A glycine in a loop, set among residues that otherwise lie mostly on strands, marks the site studied here on a DUF6908 domain-containing protein from Sphingobacteriaceae. All structures and outcomes below were computed, and the verdicts on binding describe predicted interface quality without support from experiment.

The target sequence, possibly one domain of the protein, was: MRTLNKESTEMFCLLIEKLNGKQHLKIENEPFMPLVIEKIGEAYDGEALLFSLCHYYKQNGDLMQDPEVCFVFIDGRTGDSSGYEHVQIIPYSFEQANLGIYQVSITFYCGVVEHCDEQMQNDHTVFAEGWLKNILAQGFIQA

The starting design, a 65-residue minibinder, was: MIEEIAKIIEENKGRLKVIVRNLDTDEQEGYHPFEVEELGLTEEDIESFEVKLINGRLRLIIDVR

This is the structural model for those sequences.
């Protein structure tokens, strides 16, 4: 399983700080699509949190993910939010609704990883790294 | 039905999107799972609901009047 690189880990952590302990947050940042962060579950008895990150638009009432990526978030920091080297973030799904694409690279059973498609999971991480860079450059942290 | 819907949402968040169909107007709209509570639906509003797998994605379809 491939984790996010250092820069992307820091960017994602900044989004989680913006979430500020809530279950979800919608960030409006015109002219860009809104960005939604949602806590969607837990794994390993709560040692890992599961989040989705989703850009979306609506088309004739239908919600169109463009894209949505889900992440395993393992925060090994002890009391100090600046220790990003202790954070592991693992992308595990990708959806692009207008293309009809939905991929799951990691499956879970009873709160632990059951299967990992290594190549697909690597591709999900590569995509997420580029996407997070764009999210930061577009000003979503300040919005 | 509201308790059943809430349980489905809680159990499937990362894999679930919601469609609300208004049977009186023939309109429908898609929602993130967390938006469903904000809709303020009552037991009297809800005609039926079902979960379908569409293109590998779970959809919770709620029919209202």
């Amino acid at each position: 399983m491939r984790t996010l690189n250092k820069e992307s880990t820091e960017m994602f952590c900044l989004l989680i700080e913006k979430l500020n302990g809530k279950q979800h947050l919608k960030i409006e940042n015109e002219p860009f699509m809104p960005l939604v962060i949602e806590k969607i579950g837990e794994a390993y008895d709560g040692e890992a949190l599961l989040f989705s990150l989703c850009h979306y638009y609506k088309q004739n009432g239908d919600l169109m993910q463009d894209p949505e990526v889900c992440f395993v978030f393992i925060d090994g920091r002890t009391g100090d939010s600046s220790g990003y080297e202790h954070v592991q973030i693992i992308p595990y799904s990708f959806e692009q609704a207008n293309l009809g694409i939905y991929q799951v690279s990691i499956t879970f059973y009873c709160g632990v990883v059951e299967h990992c498609d290594e190549q697909m999971q690597n591709d999900h991480t590569v995509f997420a790294e580029g996407w997070l860079k764009n999210i930061l450059a577009q000003g979503f942290i300040q919005a | 039905m509201i308790e059943e819907i809430a349980k489905i949402i809680e159990e499937n968040k990362g894999r679930l999107k919601v469609i609300v169909r208004n049977l009186d107007t023939d309109e429908q709209e898609g929602y993130h799972p967390f938006e469903v509570e904000e809709l303020g639906l009552t037991e009297e509003d809800i005609e039926s609901f079902e979960v379908k797998l569409i293109n590998g994605r779970l959809r919770l379809i709620i029919d209202v009047r």

That glycine, target G61, shared a backbone hydrogen bond with binder G30. Binder H32 and F34 rested on the target's strands, while binder K17, E29 and R57 formed salt bridges. Each mutant was built on the current lead, the best design up to that point.

The first mutant combined K13R, L53E and R57K and was predicted to boost binding. In a binder loop, R13 kept the contact with target I40 and added one with Q23 and a salt bridge to E38. On the fourth strand, K57 retained target E95 and Y102 but lost E68 in this model. Position 53 made no steady contact before or after. All three replacements were carried forward, their separate effects unresolved.

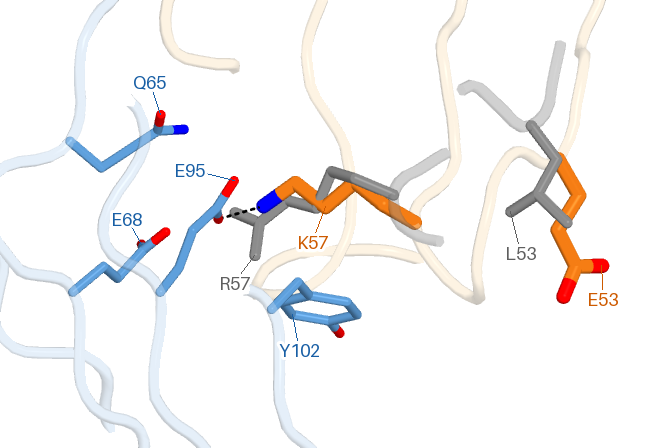
R57K and L53E with target Q65, E68, E95 and Y102, showing old side chains in gray, new ones in orange and target residues in blue. In every panel, a dashed line is a polar contact in that particular model; the text counts only contacts that most of the models share.

K17E, E35L and K57R together gave a large predicted loss. In the current lead, K17 on the first strand lay against target L63, E35 on the second helix grazed target Y56 and K58, and K57 paired with target E95. The mutant could not be placed reliably, leaving the cause open.

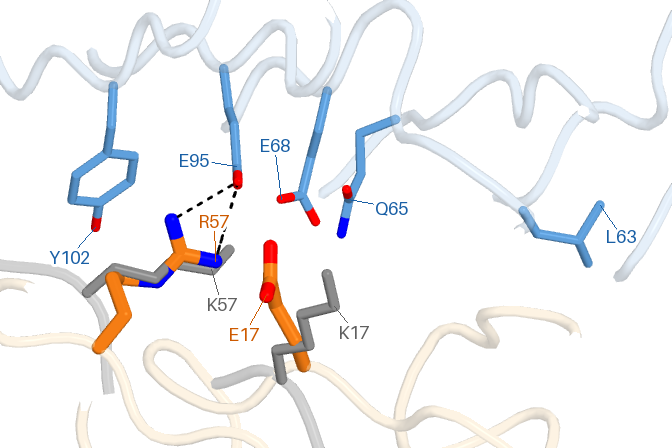
K57R and K17E with target L63, E68, E95 and Y102.

With H32L and F34Y, the modelled interaction became much stronger. Loop residue H32 had packed against target L63, whereas leucine reached V36, Y56 and L63, a largely nonpolar patch that plausibly suits it better than a polar ring. On the second helix, Y34 kept target H24 and V36 and added target E38. The binder's own E38 gained a hydrogen bond to target H24, while K17 stopped packing against target L63. Both replacements entered the current lead.

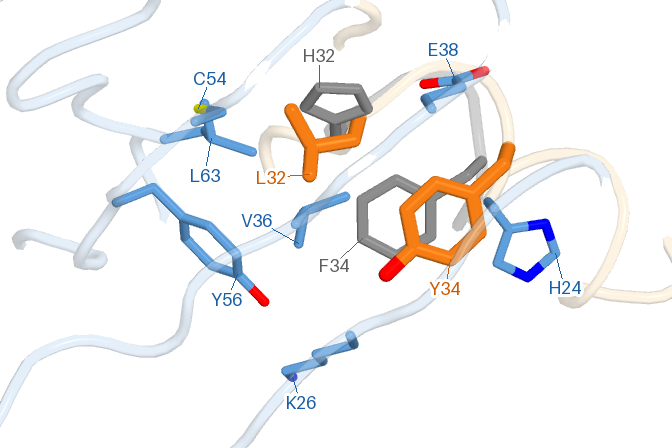
F34Y and H32L with target H24, V36, E38, Y56 and L63.

The predicted effect of E29R and Y31L, on the second strand, was negative. E29 had contacted target G61 and formed a salt bridge with K58, but arginine merely brushed G61. Position 31 remained peripheral. Reversing the charge beside target K58 was the likelier cause, even though binder E35 took up a bridge to that lysine.

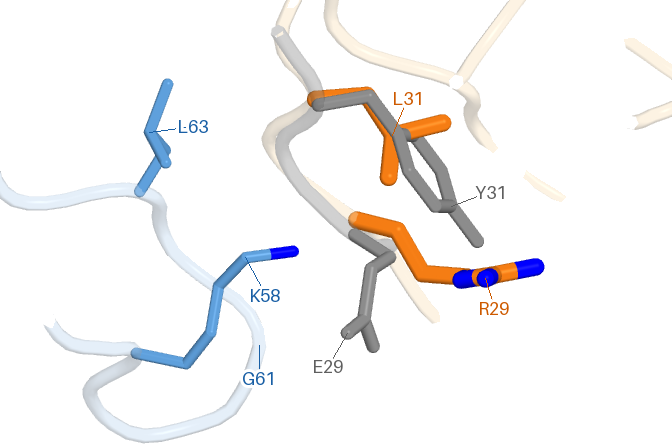
E29R and Y31L with target K58, G61 and L63.

G30F was predicted to diminish binding sharply. The glycine's backbone had hydrogen-bonded to target K58 and G61, and no credible complex emerged with phenylalanine. A bulky side chain probably prevented the close approach those bonds require.

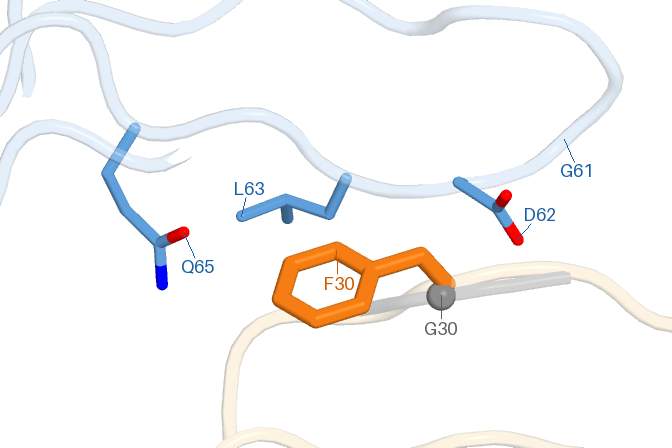
G30F with target G61, D62, L63 and Q65.

Y34N brought a large predicted loss. The tyrosine had covered target H24, V36 and E38, and without it the binder's position was uncertain. Asparagine, short and polar, presumably could not supply the ring's broad packing surface.

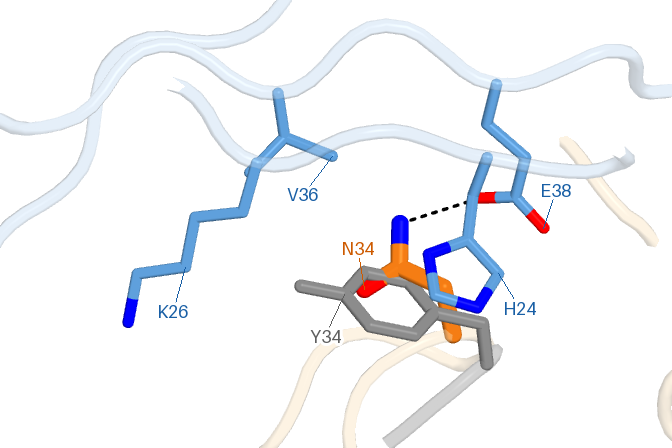
Y34N with target H24, K26, V36 and E38.

Combining K17L, E29V and K57R made the modelled interaction far weaker. In the current lead, K17 hydrogen-bonded to the backbone of target L63, E29 paired with target K58, and K57 was now modelled bridging both target E68 and E95. Leucine and valine side chains cannot make such polar contacts, but no dependable structure showed which change mattered.

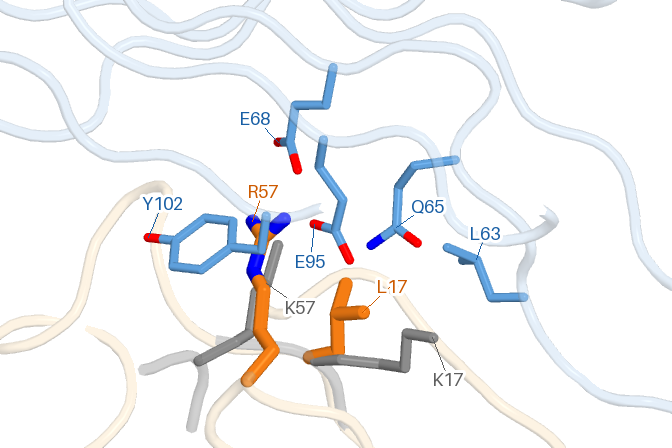
K57R and K17L with target L63, Q65, E68 and E95.

K17L and K57R, with E29 retained, also had a strongly negative predicted effect. Again the binder found no convincing placement, so E29V was not needed for a loss of this size. The two remaining replacements were not separated.

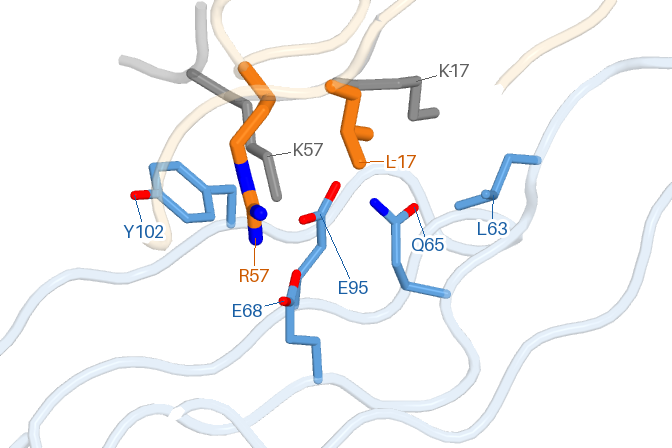
K57R and K17L with target L63, E68, E95 and Y102.

Y34F with K57R was predicted to diminish binding greatly. Phenylalanine kept target H24 and V36 but lost target E38. Arginine preserved both salt bridges but no longer packed against target E95, and binder K17 lost its hydrogen bond to target L63. Either replacement could have contributed.

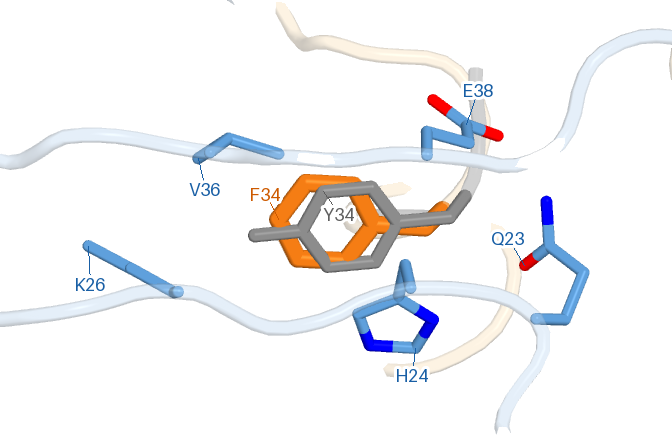
Y34F with target H24, V36 and E38.

For E29V, L32H and Y34F, the predicted loss was large. Valine gave up the salt bridge to target K58, and histidine traded target V36 and Y56 for a hydrogen bond to E68. Phenylalanine exchanged target E38 for Y56, and binder E38 released target H24. New contacts, including a bridge from binder E35 to target K58, apparently did not compensate.

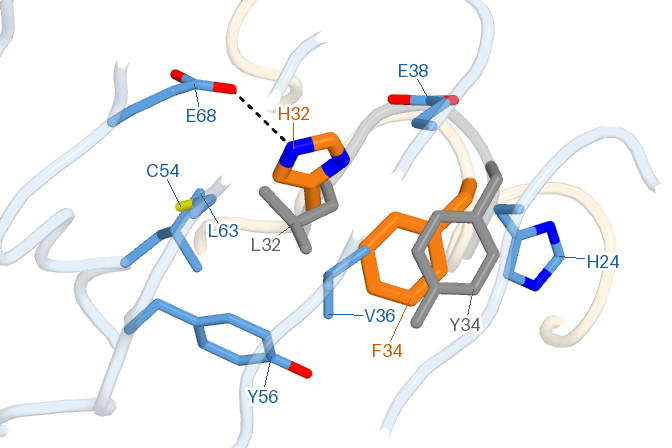
Y34F and L32H with target H24, V36, Y56, L63 and E68.

R13V alone left the modelled interaction much weaker. Arginine had both paired with target E38 and lain against I40, and the mutant had no well-defined binding position. Valine probably lacked the reach and charge needed there.

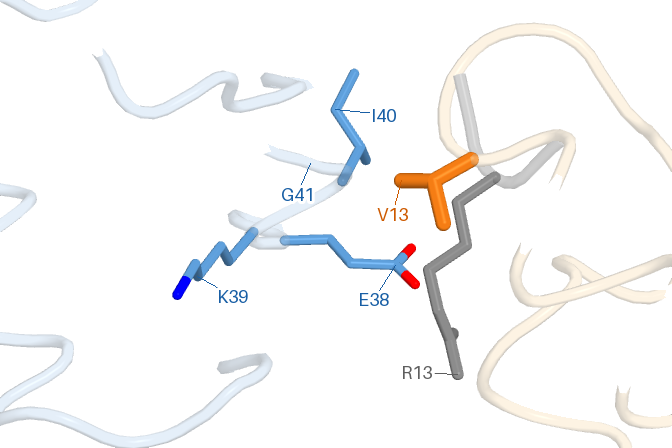
R13V with target E38, K39, I40 and G41.

E35Q and E38D, on the binder's second helix, produced a large predicted loss. These glutamates had hydrogen-bonded to target Y56 and H24, respectively. Removing one charge and shortening the other side chain may have disturbed those bonds, though the model was too uncertain to tell.

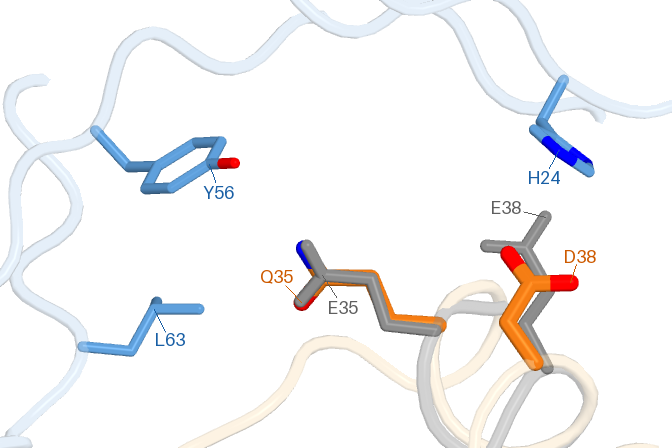
Binder E35Q and E38D with target H24, Y56 and L63.

The predicted effect of K17R with E29D was strongly negative. The original residues had engaged target L63 and K58, respectively, and the mutant yielded no trustworthy complex. Since both charges were conserved, side-chain length or shape seemed to matter at one position or both.

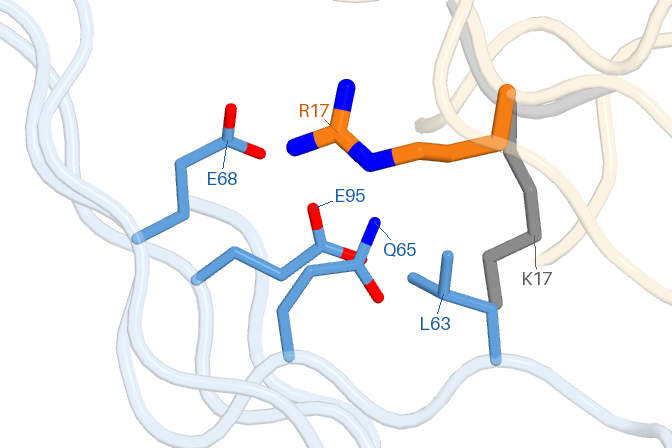
K17R with target L63, Q65, E68 and E95.

On its own, K57R was predicted to diminish binding. Both side chains bridged to target E68 and E95 and packed against E95 and Y102, so the contacts did not explain the difference. The loss was smaller than with K17L or Y34F added, suggesting that each of those carried its own cost.

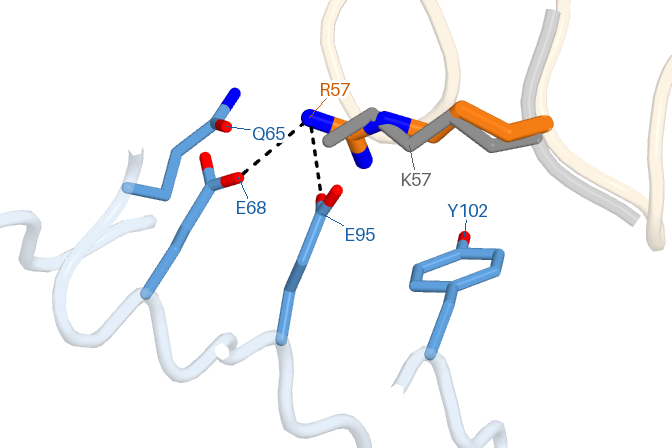
K57R with target Q65, E68, E95 and Y102.

K17D gave a predicted gain and joined the current lead. A hydrogen bond to target Q65 replaced the one to the backbone of L63. The aspartate sat near the like-charged target E95, however, and binder K57 lost its bridge to target E68. The new bond may have outweighed these costs, but the contacts offered only a partial explanation.

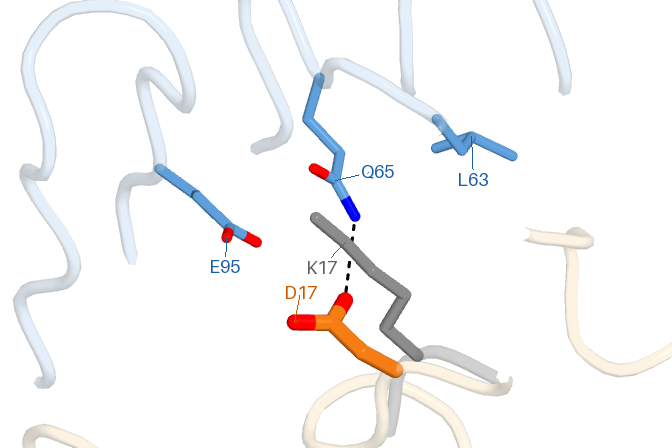
K17D with target L63, Q65 and E95.

With G14V and G30Y, the modelled interaction became far weaker. Loop residue G14 had skimmed target I40, C70 and Y102, while G30 made its backbone bonds to target K58 and G61. The mutant could not be positioned with confidence. As with G30F, crowding at position 30 was plausible, although valine may have contributed.

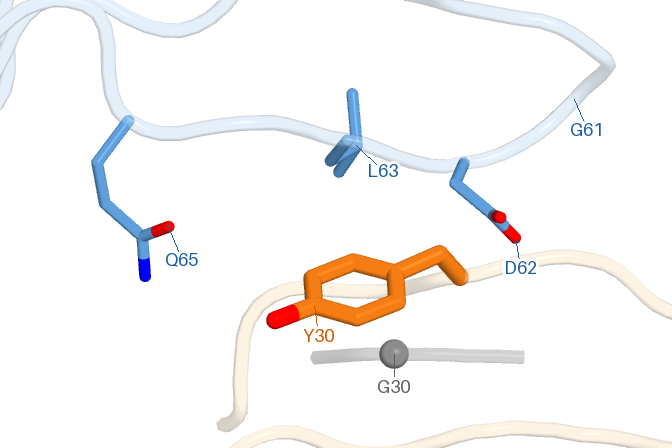
G30Y with target G61, D62, L63 and Q65.

E35L led to a large predicted loss. E35 only lightly touched target Y56 and L63 in the current lead, so its contacts did not account for the mutant's lack of a reliable placement. Its polar bonds in other models hinted at a role leucine could not fill.

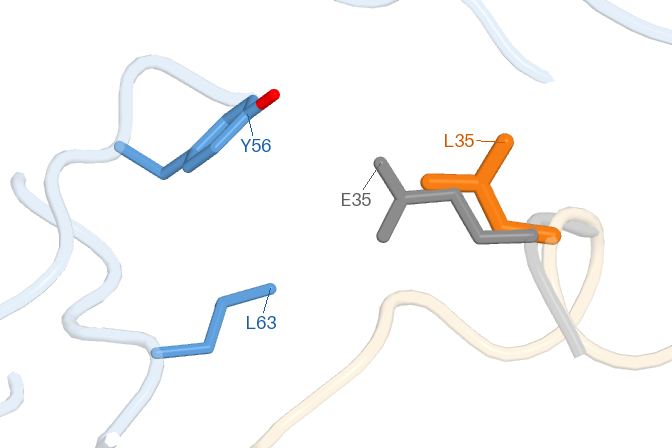
E35L with target Y56 and L63.

L32M and Y34Q were predicted to diminish binding substantially. Methionine kept target Y56 and L63 but exchanged V36 for C54, and glutamine retained only target H24. Neither now covered target V36, which may have outweighed the bonds regained from binder E35 to target Y56 and from binder K57 to target E68.

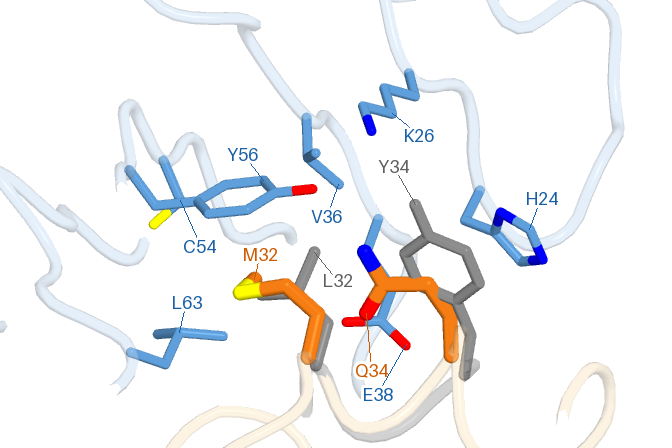
L32M and Y34Q with target H24, V36, C54, Y56 and L63.

The best design overall was the K17D mutant, carrying K13R, K17D, H32L, F34Y, L53E and R57K. Its interface was confidently modelled and represented a large predicted gain over the start. Its sequence was: MIEEIAKIIEENRGRLDVIVRNLDTDEQEGYLPYEVEELGLTEEDIESFEVKEINGKLRLIIDVR

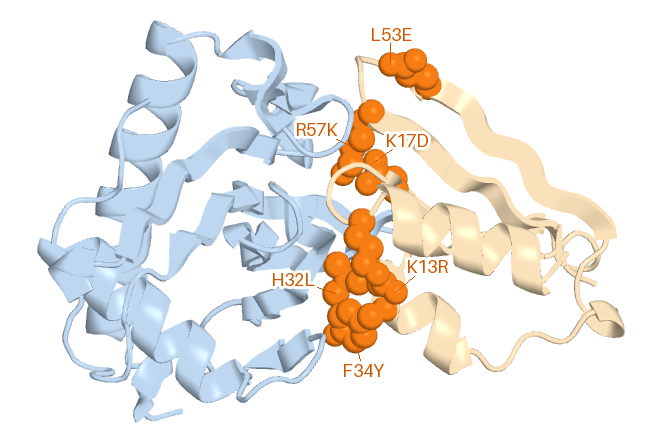
The whole final complex, with the target pale blue, the binder pale orange and side chains that differ from the start as orange spheres.

Against this target, the predictions favored a binder with leucine at 32 and tyrosine at 34, together covering target H24, V36, E38, Y56 and L63, and glycine at 30 for backbone bonding to target K58 and G61. Around this centre they favored specific polar partners: arginine at 13 for target E38 and I40, glutamate at 29 for target K58, lysine at 57 for target E95 and Y102, and aspartate at 17 for target Q65. They also supported keeping the binder's glutamates at 35 and 38, although positions 29, 32 and 38 were only ever changed alongside others. They disfavored aromatic bulk at 30, small polar side chains at 34, valine at 13, leucine at 35 and even the conservative change to arginine at 57.